# Mutating a nanobody against Bacillus acyl carrier protein

The target was acyl carrier protein from Bacillus: MTNVTGTKFTYEQVQDVIITVIKEEASVDEVALDATLQDLDVDSLLFAEIMIVLQDEFDQELEVEEHLNPKESKPTVNDMVKAVYTCLQV

The starting nanobody, numbered sequentially along its chain, was: QLQLVESGGGLVQAGGSMRLSCAASGTIINMSMGWHRQAPGKQRELVAKILVNLPQYDDSVKGRFTISRDNTKNTVYLQMNSLKVEDTAVYYCAAREFRGGYKDYWGQGTQVTVSS

Predicted complex (target, then binder):
Amino acid sequence: MTNVTGTKFTYEQVQDVIITVIKEEASVDEVALDATLQDLDVDSLLFAEIMIVLQDEFDQELEVEEHLNPKESKPTVNDMVKAVYTCLQV
Amino acid sequence: QLQLVESGGGLVQAGGSMRLSCAASGTIINMSMGWHRQAPGKQRELVAKILVNLPQYDDSVKGRFTISRDNTKNTVYLQMNSLKVEDTAVYYCAAREFRGGYKDYWGQGTQVTVSS
């Protein structure tokens, strides 16, 4: 599946999708880009569930672990968006 | 239990246009909404989906079909232009809820028949 023009997704499109999935999976009303995943109570299990959803919605594997480690680097939502966006450009 | 009801199907000549609607019984704002189709003797295939403002299309319909949503009316549309005989199928609306470990909801389908 590809967008209308068959071009790659924009950063804003990726951001909007990720924010929506985090809201639903973590049951939070608001997601700030500078919030850490830890601030949103996203542990390793929930993170894995979120990644499964994102891979299904974008229809490709997302190897974000090389760009993101929720336990060691205290990643923010924006860090996650950047990592996913980078994966989608390949 | 979310219910989806498709409408707008029927008979159309090749080259024509048709608009399908999918009315949902509840909010769809944070769901992935999609249209699938099944032609006789074939597997059901995803035609278009939309999560938030990100539409995606199968290559066979790209440039001809447009998926859109109106969250205030809990309705999803599929505008089909430049219809071909091979677009003949039953079209199903689908919703995917992410909360609680994925749930899929399906409508009953609406027949689209494209005559040459």
């Amino acid at each position: 599946m590809t967008n209308v023009t068959g071009t790659k997704f924009t950063y804003e499109q990726v951001q909007d999708v990720i924010i929506t999935v985090i809201k639903e999976e973590a049951s939070v009303d608001e997601v700030a880009l500078d919030a850490t995943l830890q601030d949103l109570d996203v542990d390793s299990l929930l993170f894995a569930e979120i990644m499964i959803v994102l891979q299904d919605e974008f229809d490709q594997e997302l190897e974000v672990e090389e760009h993101l480690n929720p336990k060691e680097s205290k990643p923010t939502v924006n860090d996650m968006v950047k990592a996913v966006y980078t994966c989608l450009q390949v | 239990q979310l219910q989806l009801v498709e409408s707008g199907g029927g008979l159309v000549q090749a080259g024509g246009s048709m608009r399908l609607s999918c009315a949902a019984s509840g909010t769809i704002i944070n769901m992935s909404m999609g249209w699938h189709r099944q032609a006789p003797g074939k597997q059901r295939e995803l035609v278009a989906k939309i999560l938030v403002n990100l539409p995606q299309y199968d290559d066979s319909v790209k440039g001809r079909f447009t998926i859109s949503r109106d969250n205030t009316k809990n309705t999803v549309y599929l505008q089909m232009n430049s219809l071909k005989v091979e677009d003949t199928a039953v079209y199903y609306c689908a919703a995917r809820e992410f909360r609680g470990g994925y749930k899929d909801y399906w409508g009953q389908g609406t027949q689209v028949t494209v005559s040459s």

All structures and changes in binding described here were computed predictions, with nothing measured at the bench.

1. Against the starting design, K49R/L51Q was predicted to make a much poorer binder. The nanobody's Lys49 had hydrogen-bonded to the backbone of target Asp56 and Glu57, while its Leu51 had rested against target Val17 and Glu57. The variant could not be placed reliably. A polar glutamine may have suited this partly hydrophobic site badly, although the arginine could also have been responsible.

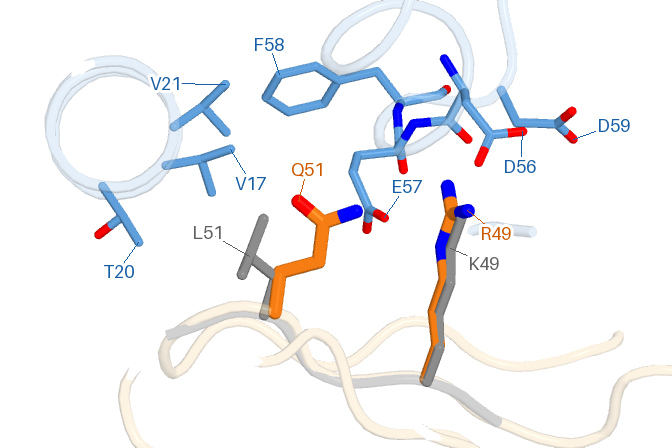
L51Q and K49R laid onto the earlier pose near target Val17, Asp56 and Glu57, with old side chains gray, new ones orange and target residues blue. These views use one predicted model apiece and draw its polar contacts as dashes; the text goes by what most predictions agree on, which may be fewer bonds.

2. Following L51I/F98Y, the complex showed impaired predicted binding. Binder Leu51 had touched target Val17 and Glu57, and Phe98, in the binder's CDR3 loop, had lain against target Val53 and Glu57. Moving a branch point and adding a hydroxyl are conservative changes, yet no dependable pose emerged. The starting design remained the current lead.

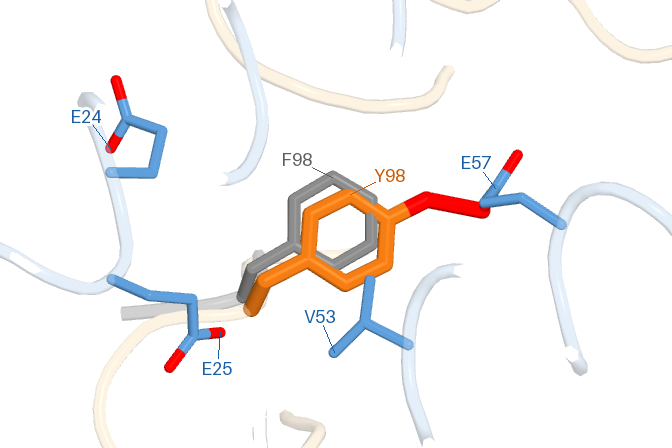
F98Y with target Glu24, Glu25, Val53 and Glu57.

3. N30Y/L54S sent predicted affinity down. Binder Asn30 had hydrogen-bonded to target Glu24, and binder Leu54 had sat among target Phe9, Gln13, Val17 and Phe58. Tyrosine added bulk at the first site and serine brought a hydroxyl to the largely nonpolar second, but the pose was too uncertain to show which mattered.

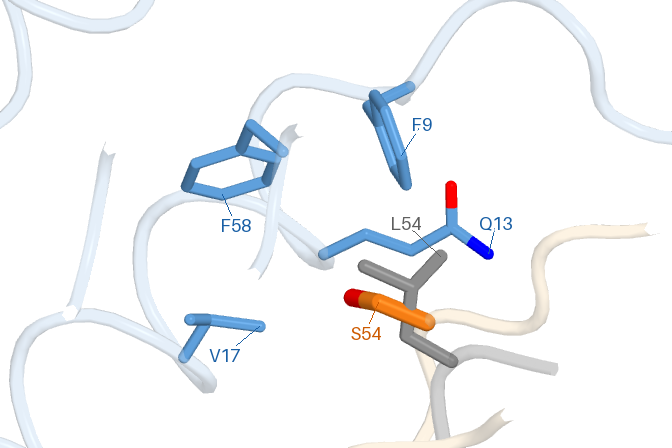
L54S with target Phe9, Gln13, Val17 and Phe58.

4. The I29D/L54A/Y102R variant gave a predicted gain in affinity and became the current lead. Binder Arg102 kept the tyrosine's contact with target Val53 and added salt bridges to Asp56 and Glu57, a natural match for this acidic helix. Binder Ala54 retained target Phe9 and Gln13 but no longer reached Val17 or Phe58, and binder Asp29 grazed target Thr20, where isoleucine had made no steady contact. The binder's Asn53 also gained a backbone hydrogen bond to target Gln13, while its Asn30 lost the bond to target Glu24. No single mutation could be given the credit.

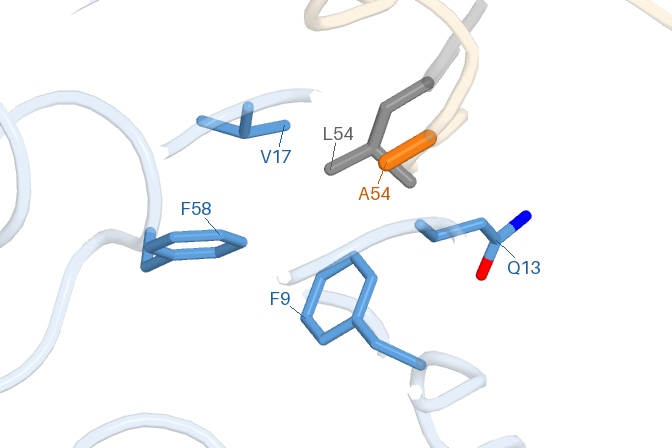
L54A with target Phe9, Gln13, Val17 and Phe58.

5. Computed against the current lead, S32N/L51I was strongly negative for binding. Binder Asn32 preserved the serine's hydrogen bond to target Glu57. Binder Ile51 also stayed on that glutamate but exchanged target Phe58 for Phe9 and Val17. Nearby, binder Asn53 lost its hydrogen bonds to target Gln13 and Asp16, suggesting that the CDR2 loop had settled less favorably.

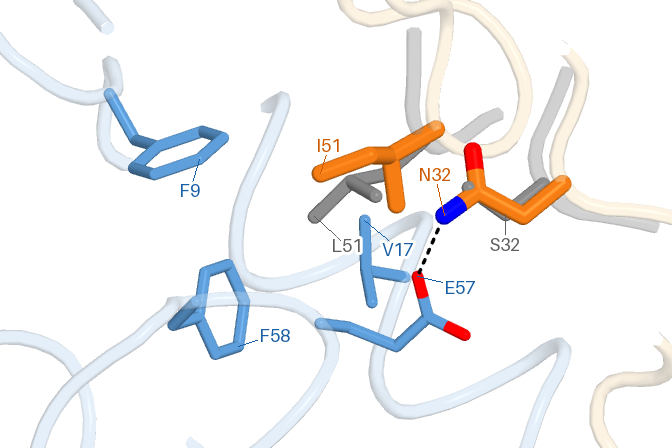
L51I and S32N with target Phe9, Val17, Glu57 and Phe58.

6. As a result of N53H/P55N, predicted affinity fell steeply. Binder Asn53 had bonded to target Gln13 and Asp16, whereas binder Pro55 had only brushed target Phe9 and Gln13. The variant had no trustworthy placement. Histidine may have disturbed those bonds, or the loop may have needed proline's restraint on its backbone.

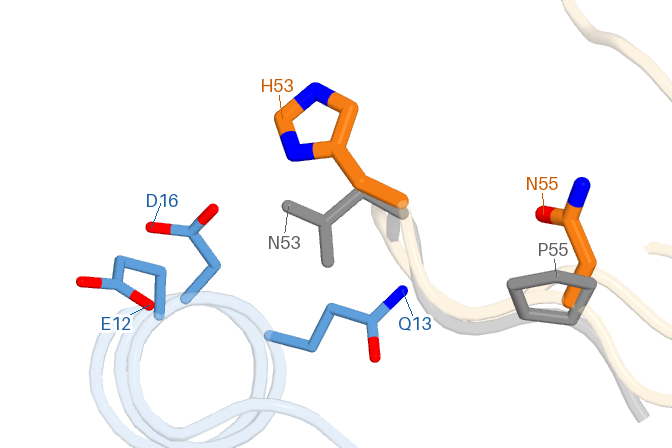
N53H and P55N with target Glu12, Gln13 and Asp16.

7. Compared with the current lead, N53H/Y57F was predicted to leave a far poorer binder. Its Phe57 made a backbone hydrogen bond with target Thr2 and leaned on Val4, where tyrosine had only skimmed the target's N-terminus. Its His53, however, lost the bonds to target Gln13 and Asp16. Recurring in another large loss made N53H the likelier culprit, though it was never tested alone.

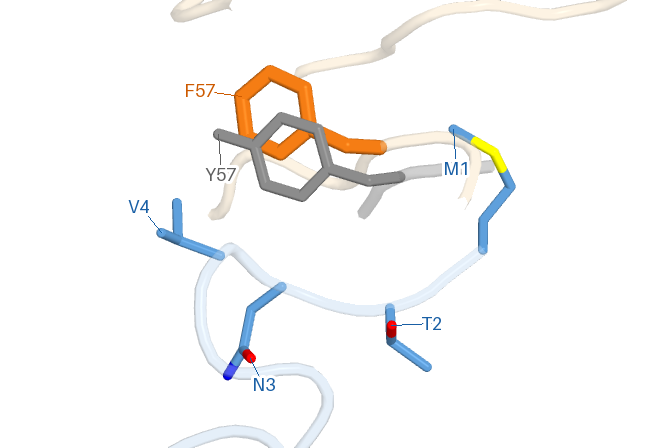
Y57F with target Met1, Thr2, Asn3 and Val4.

8. After S32R/R99F, modelled binding was severely impaired. Binder Ser32 had hydrogen-bonded to target Glu57, and binder Arg99 had hovered near target Glu24, Glu25 and Ser27. Phenylalanine removed a positive charge beside that acidic patch, while arginine demanded more room than serine. With no reliable pose, the two effects could not be separated.

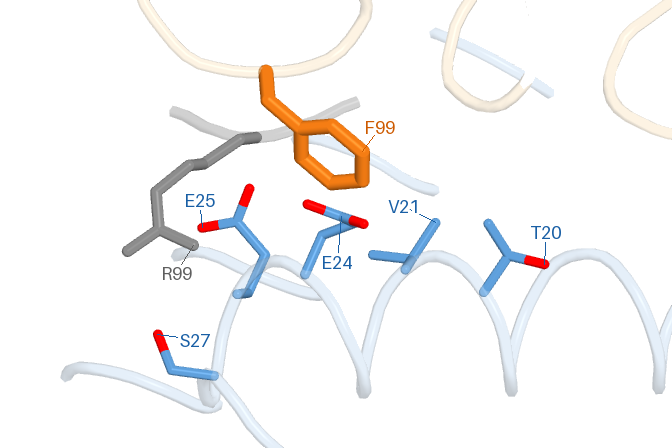
R99F with target Glu24, Glu25 and Ser27.

9. V52F/Q56R/R99Q sent predicted affinity sharply down. Binder Val52 had fitted against target Asp16, Val17 and Thr20, and binder Gln56 had touched target Phe9 and bonded to the backbone of Glu57. Both replacements were larger, and R99Q removed a charge near the target's glutamates. Crowding and weaker attraction were both plausible, but the variant's placement remained unresolved.

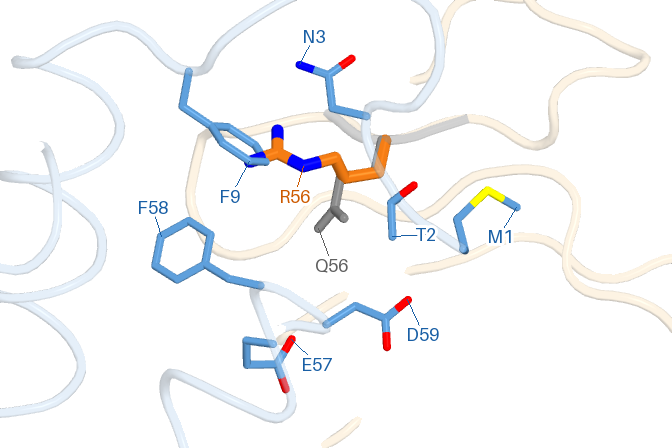
Q56R laid onto the earlier pose near target Phe9, Glu57, Phe58 and Asp59.

10. The Q56M/G100R variant brought a predicted affinity gain and became the current lead. Binder Met56 gave up glutamine's hydrogen bond to target Glu57 but spread across Met1, Thr2, Phe9 and Phe58, a mostly hydrophobic surface suited to a flexible, nonpolar chain. Binder Arg100 kept glycine's backbone hydrogen bond to target Glu25 and also reached Glu49. Either mutation, or both, could have helped.

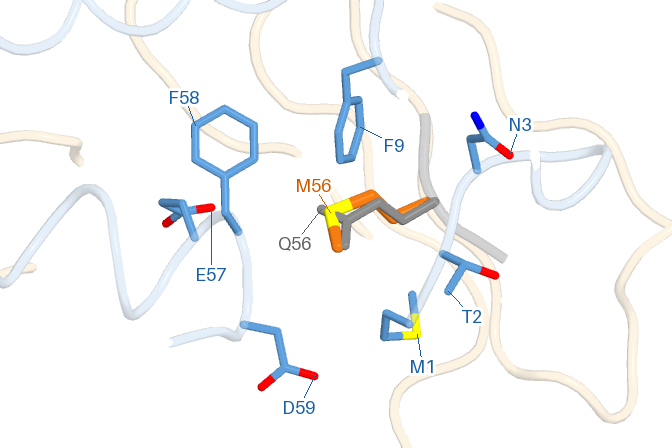
Q56M with target Met1, Thr2, Phe9, Glu57 and Phe58.

11. The computed outcome of A54L/M56V was strongly negative for binding. Binder Leu54 touched target Phe9 and Gln13, just as alanine had. The shorter binder Val56 held target Met1 and Thr2 but lost Phe9 and Phe58, and binder Asn53 lost its backbone bond to target Gln13. Lost aromatic contact or a loop displaced by leucine could have explained the drop.

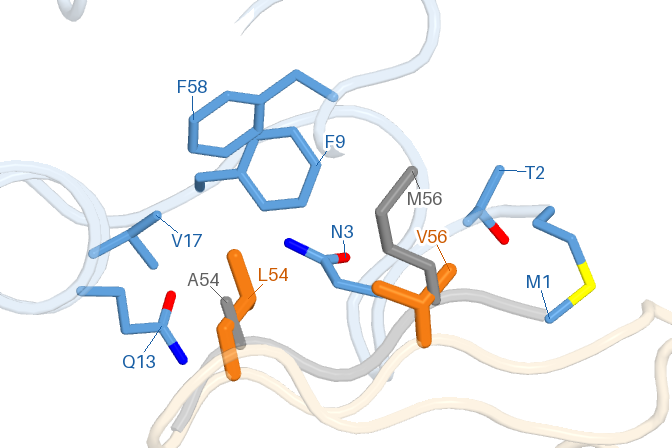
M56V and A54L with target Met1, Thr2, Phe9, Gln13 and Phe58.

12. With L51K/P55V, expected affinity decreased greatly. Binder Leu51 had nestled against target Glu57 and Phe58, while binder Pro55 had made only glancing contacts. No convincing pose was found. Although lysine might seem attractive near a glutamate, partly burying its charge beside phenylalanine may have been costly, as may removing the proline.

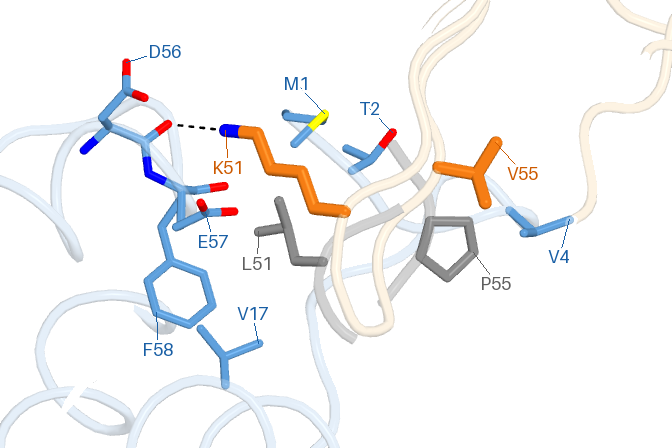
L51K and P55V with target Val4, Val17, Glu57 and Phe58.

13. Against the current lead, L51N/P55Y was predicted to make a much weaker binder. A polar asparagine replaced the leucine that had met target Glu57 and Phe58, and a bulky ring replaced the lightly engaged proline. This variant also lacked a dependable pose. Because the same positions changed together again, lost hydrophobic contact could not be distinguished from altered loop shape.

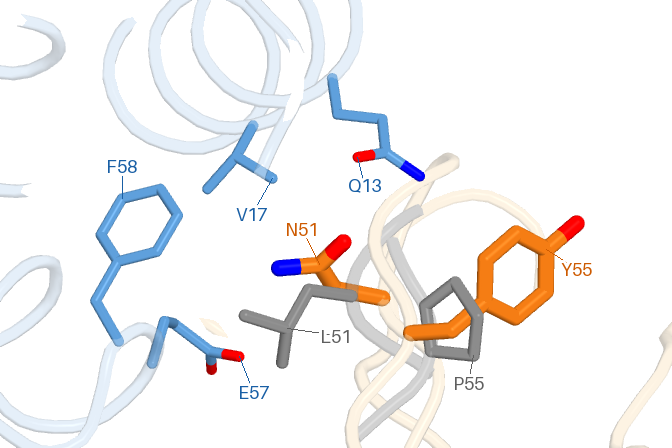
P55Y and L51N with target Gln13, Val17, Glu57 and Phe58.

14. Following R100K/R102M, predicted binding was about unchanged, and the current lead was kept. Binder Lys100 retained the backbone bond to target Glu25 but lost Glu49. Binder Met102 made no steady contact, giving up target Val53 and the salt bridges to Asp56 and Glu57. The contacts did not explain this tolerance, although exposed salt bridges often contribute little because water competes for the charges.

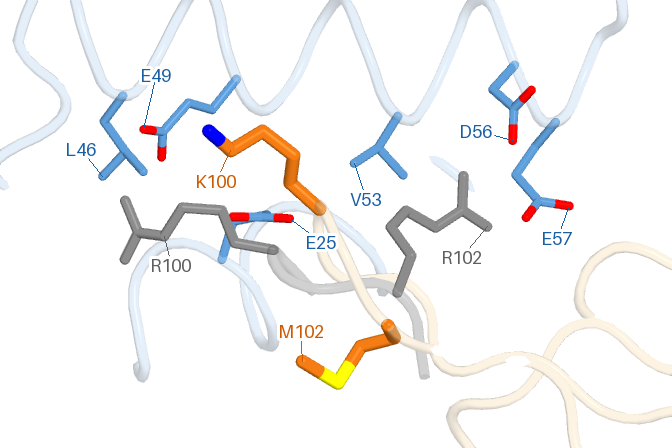
R100K and R102M with target Glu25, Glu49, Val53, Asp56 and Glu57.

15. Y57V/R100H left predicted affinity essentially flat and was not carried forward. Like the tyrosine before it, binder Val57 bonded backbone to backbone with target Thr2 and touched Val4. Binder His100 likewise preserved the backbone bond to target Glu25 and the contact with Glu49. Reliance on main-chain atoms probably helped both positions accept these side chains.

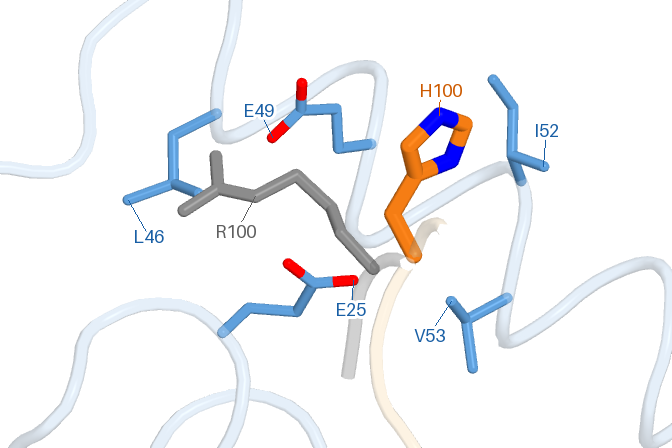
R100H with target Glu25, Leu46 and Glu49.

16. The N53T/M56Q/R99K variant showed a predicted loss of affinity. Binder Thr53 bonded to target Asp16 in place of the backbone bond to Gln13, and binder Lys99 lay against target Glu25 where arginine had met Glu24. Binder Gln56 kept target Met1 and Phe9 but lost Thr2 and Phe58. This fitted a preference for methionine without isolating it.

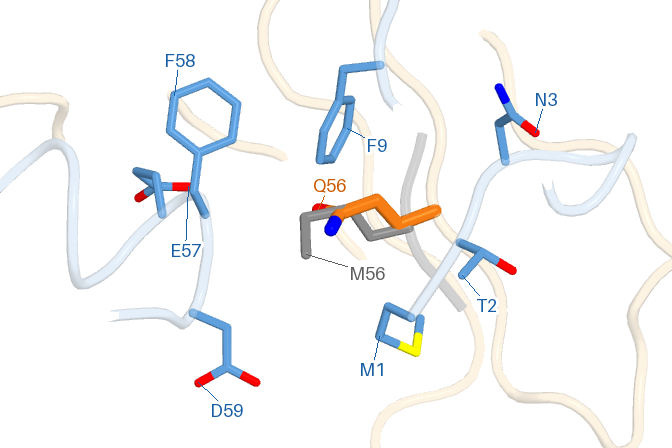
M56Q with target Met1, Thr2, Phe9 and Phe58.

17. Computed against the current lead, V52R/A54Y/P55Y was negative for binding. Binder Arg52 gained a salt bridge to target Asp16 but lost Val17. Binder Tyr54 left target Gln13 and reached Val17, Phe58 and the backbone of Glu57, while binder Tyr55 stayed peripheral. Elsewhere, the binder's Leu51 lost target Phe58 and its Arg100 lost the bond to target Glu25, so the new contacts may have displaced more useful ones.

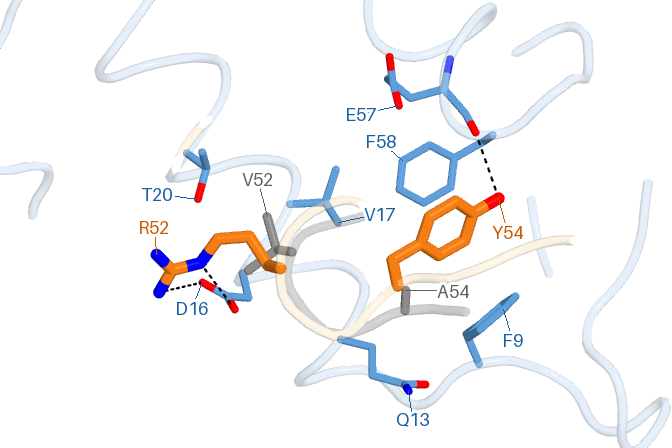
A54Y and V52R with target Phe9, Asp16, Val17, Glu57 and Phe58.

18. As a result of M31L/S32R, predicted affinity increased, and the variant became the current lead. Binder Arg32 replaced serine's hydrogen bond to target Glu57 with a salt bridge, while binder Phe98 lost contact with that glutamate. Binder position 31 made no steady target contact before or after. Charge pairing was the visible explanation, though leucine may have helped indirectly. The result also suggested that the loss in step 8 had come from R99F or from the different surrounding sequence.

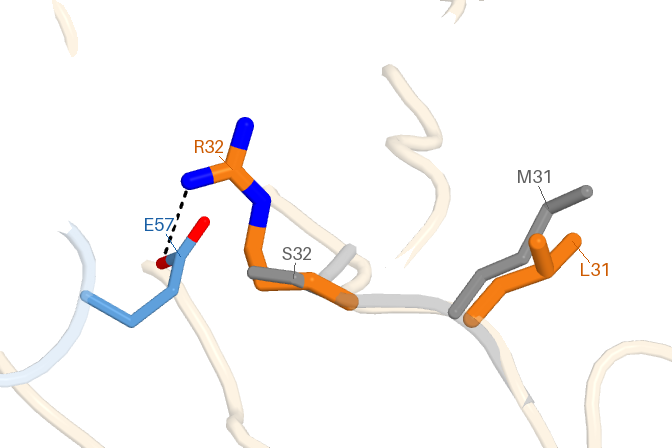
S32R and M31L with target Glu57.

19. Relative to the current lead, P55S/M56I/R100N was predicted to leave a far poorer binder. Its Ser55 stayed marginal, as proline had been, and its Ile56 kept methionine's contacts with target Phe9 and Phe58. Binder Asn100, however, lost the backbone bond to target Glu25 and the salt bridge that arginine by then made with Glu49. The binder's Lys49 also lost its bonds to target Glu57, and its Leu51 left target Phe58, suggesting a disturbance across the interface.

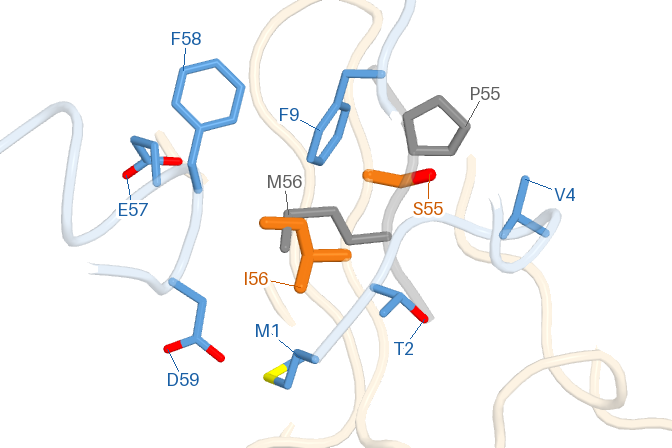
M56I and P55S with target Thr2, Phe9, Glu57 and Phe58.

The best design overall came from step 18 and carried I29D/M31L/S32R/L54A/Q56M/G100R/Y102R. It was predicted to bind far better than the starting nanobody, with a confidently modelled interface.

Its sequence was: QLQLVESGGGLVQAGGSMRLSCAASGTIDNLRMGWHRQAPGKQRELVAKILVNAPMYDDSVKGRFTISRDNTKNTVYLQMNSLKVEDTAVYYCAAREFRRGRKDYWGQGTQVTVSS

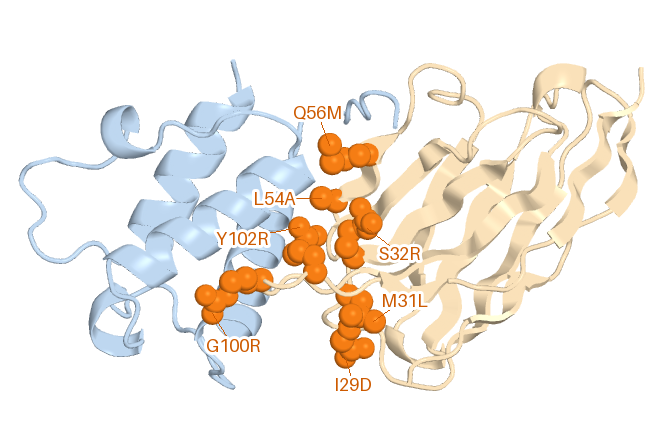
The final complex, with the target pale blue, the binder pale orange and the side chains that differ from the start as orange spheres.

The predictions favored a binder that covered the target's hydrophobic patch with modestly sized nonpolar side chains. In CDR2, that meant Leu51 against target Phe58, Val52 against target Val17 and Thr20, a small Ala54 beside target Phe9, and a flexible Met56 across target Phe9 and Phe58. Binder Asn53 supported these with its backbone bond to target Gln13, and binder Phe98 covered target Thr20, Val21 and Glu24.

Around that patch, they favored positive charge facing the target's acidic helices. The binder's Arg32 and Lys49 met target Glu57, its Arg96 and Arg102 met target Asp56, and its Arg99 lay by target Glu24 and Glu25. Not every salt bridge appeared necessary: binder position 102 tolerated methionine, and position 100 tolerated lysine or histidine, both of which kept the backbone bond to target Glu25.

The predictions disfavored variants that replaced binder Leu51, Asn53, Pro55 or Arg99, enlarged its Val52 or Ala54, or put a branched or polar residue in place of its Met56. Since mutations always came in groups, each of these preferences was an inference. Together they pointed to preserving the shape and nonpolar fit of CDR2, then adding positive charge where it could reach an acidic partner without disturbing that fit.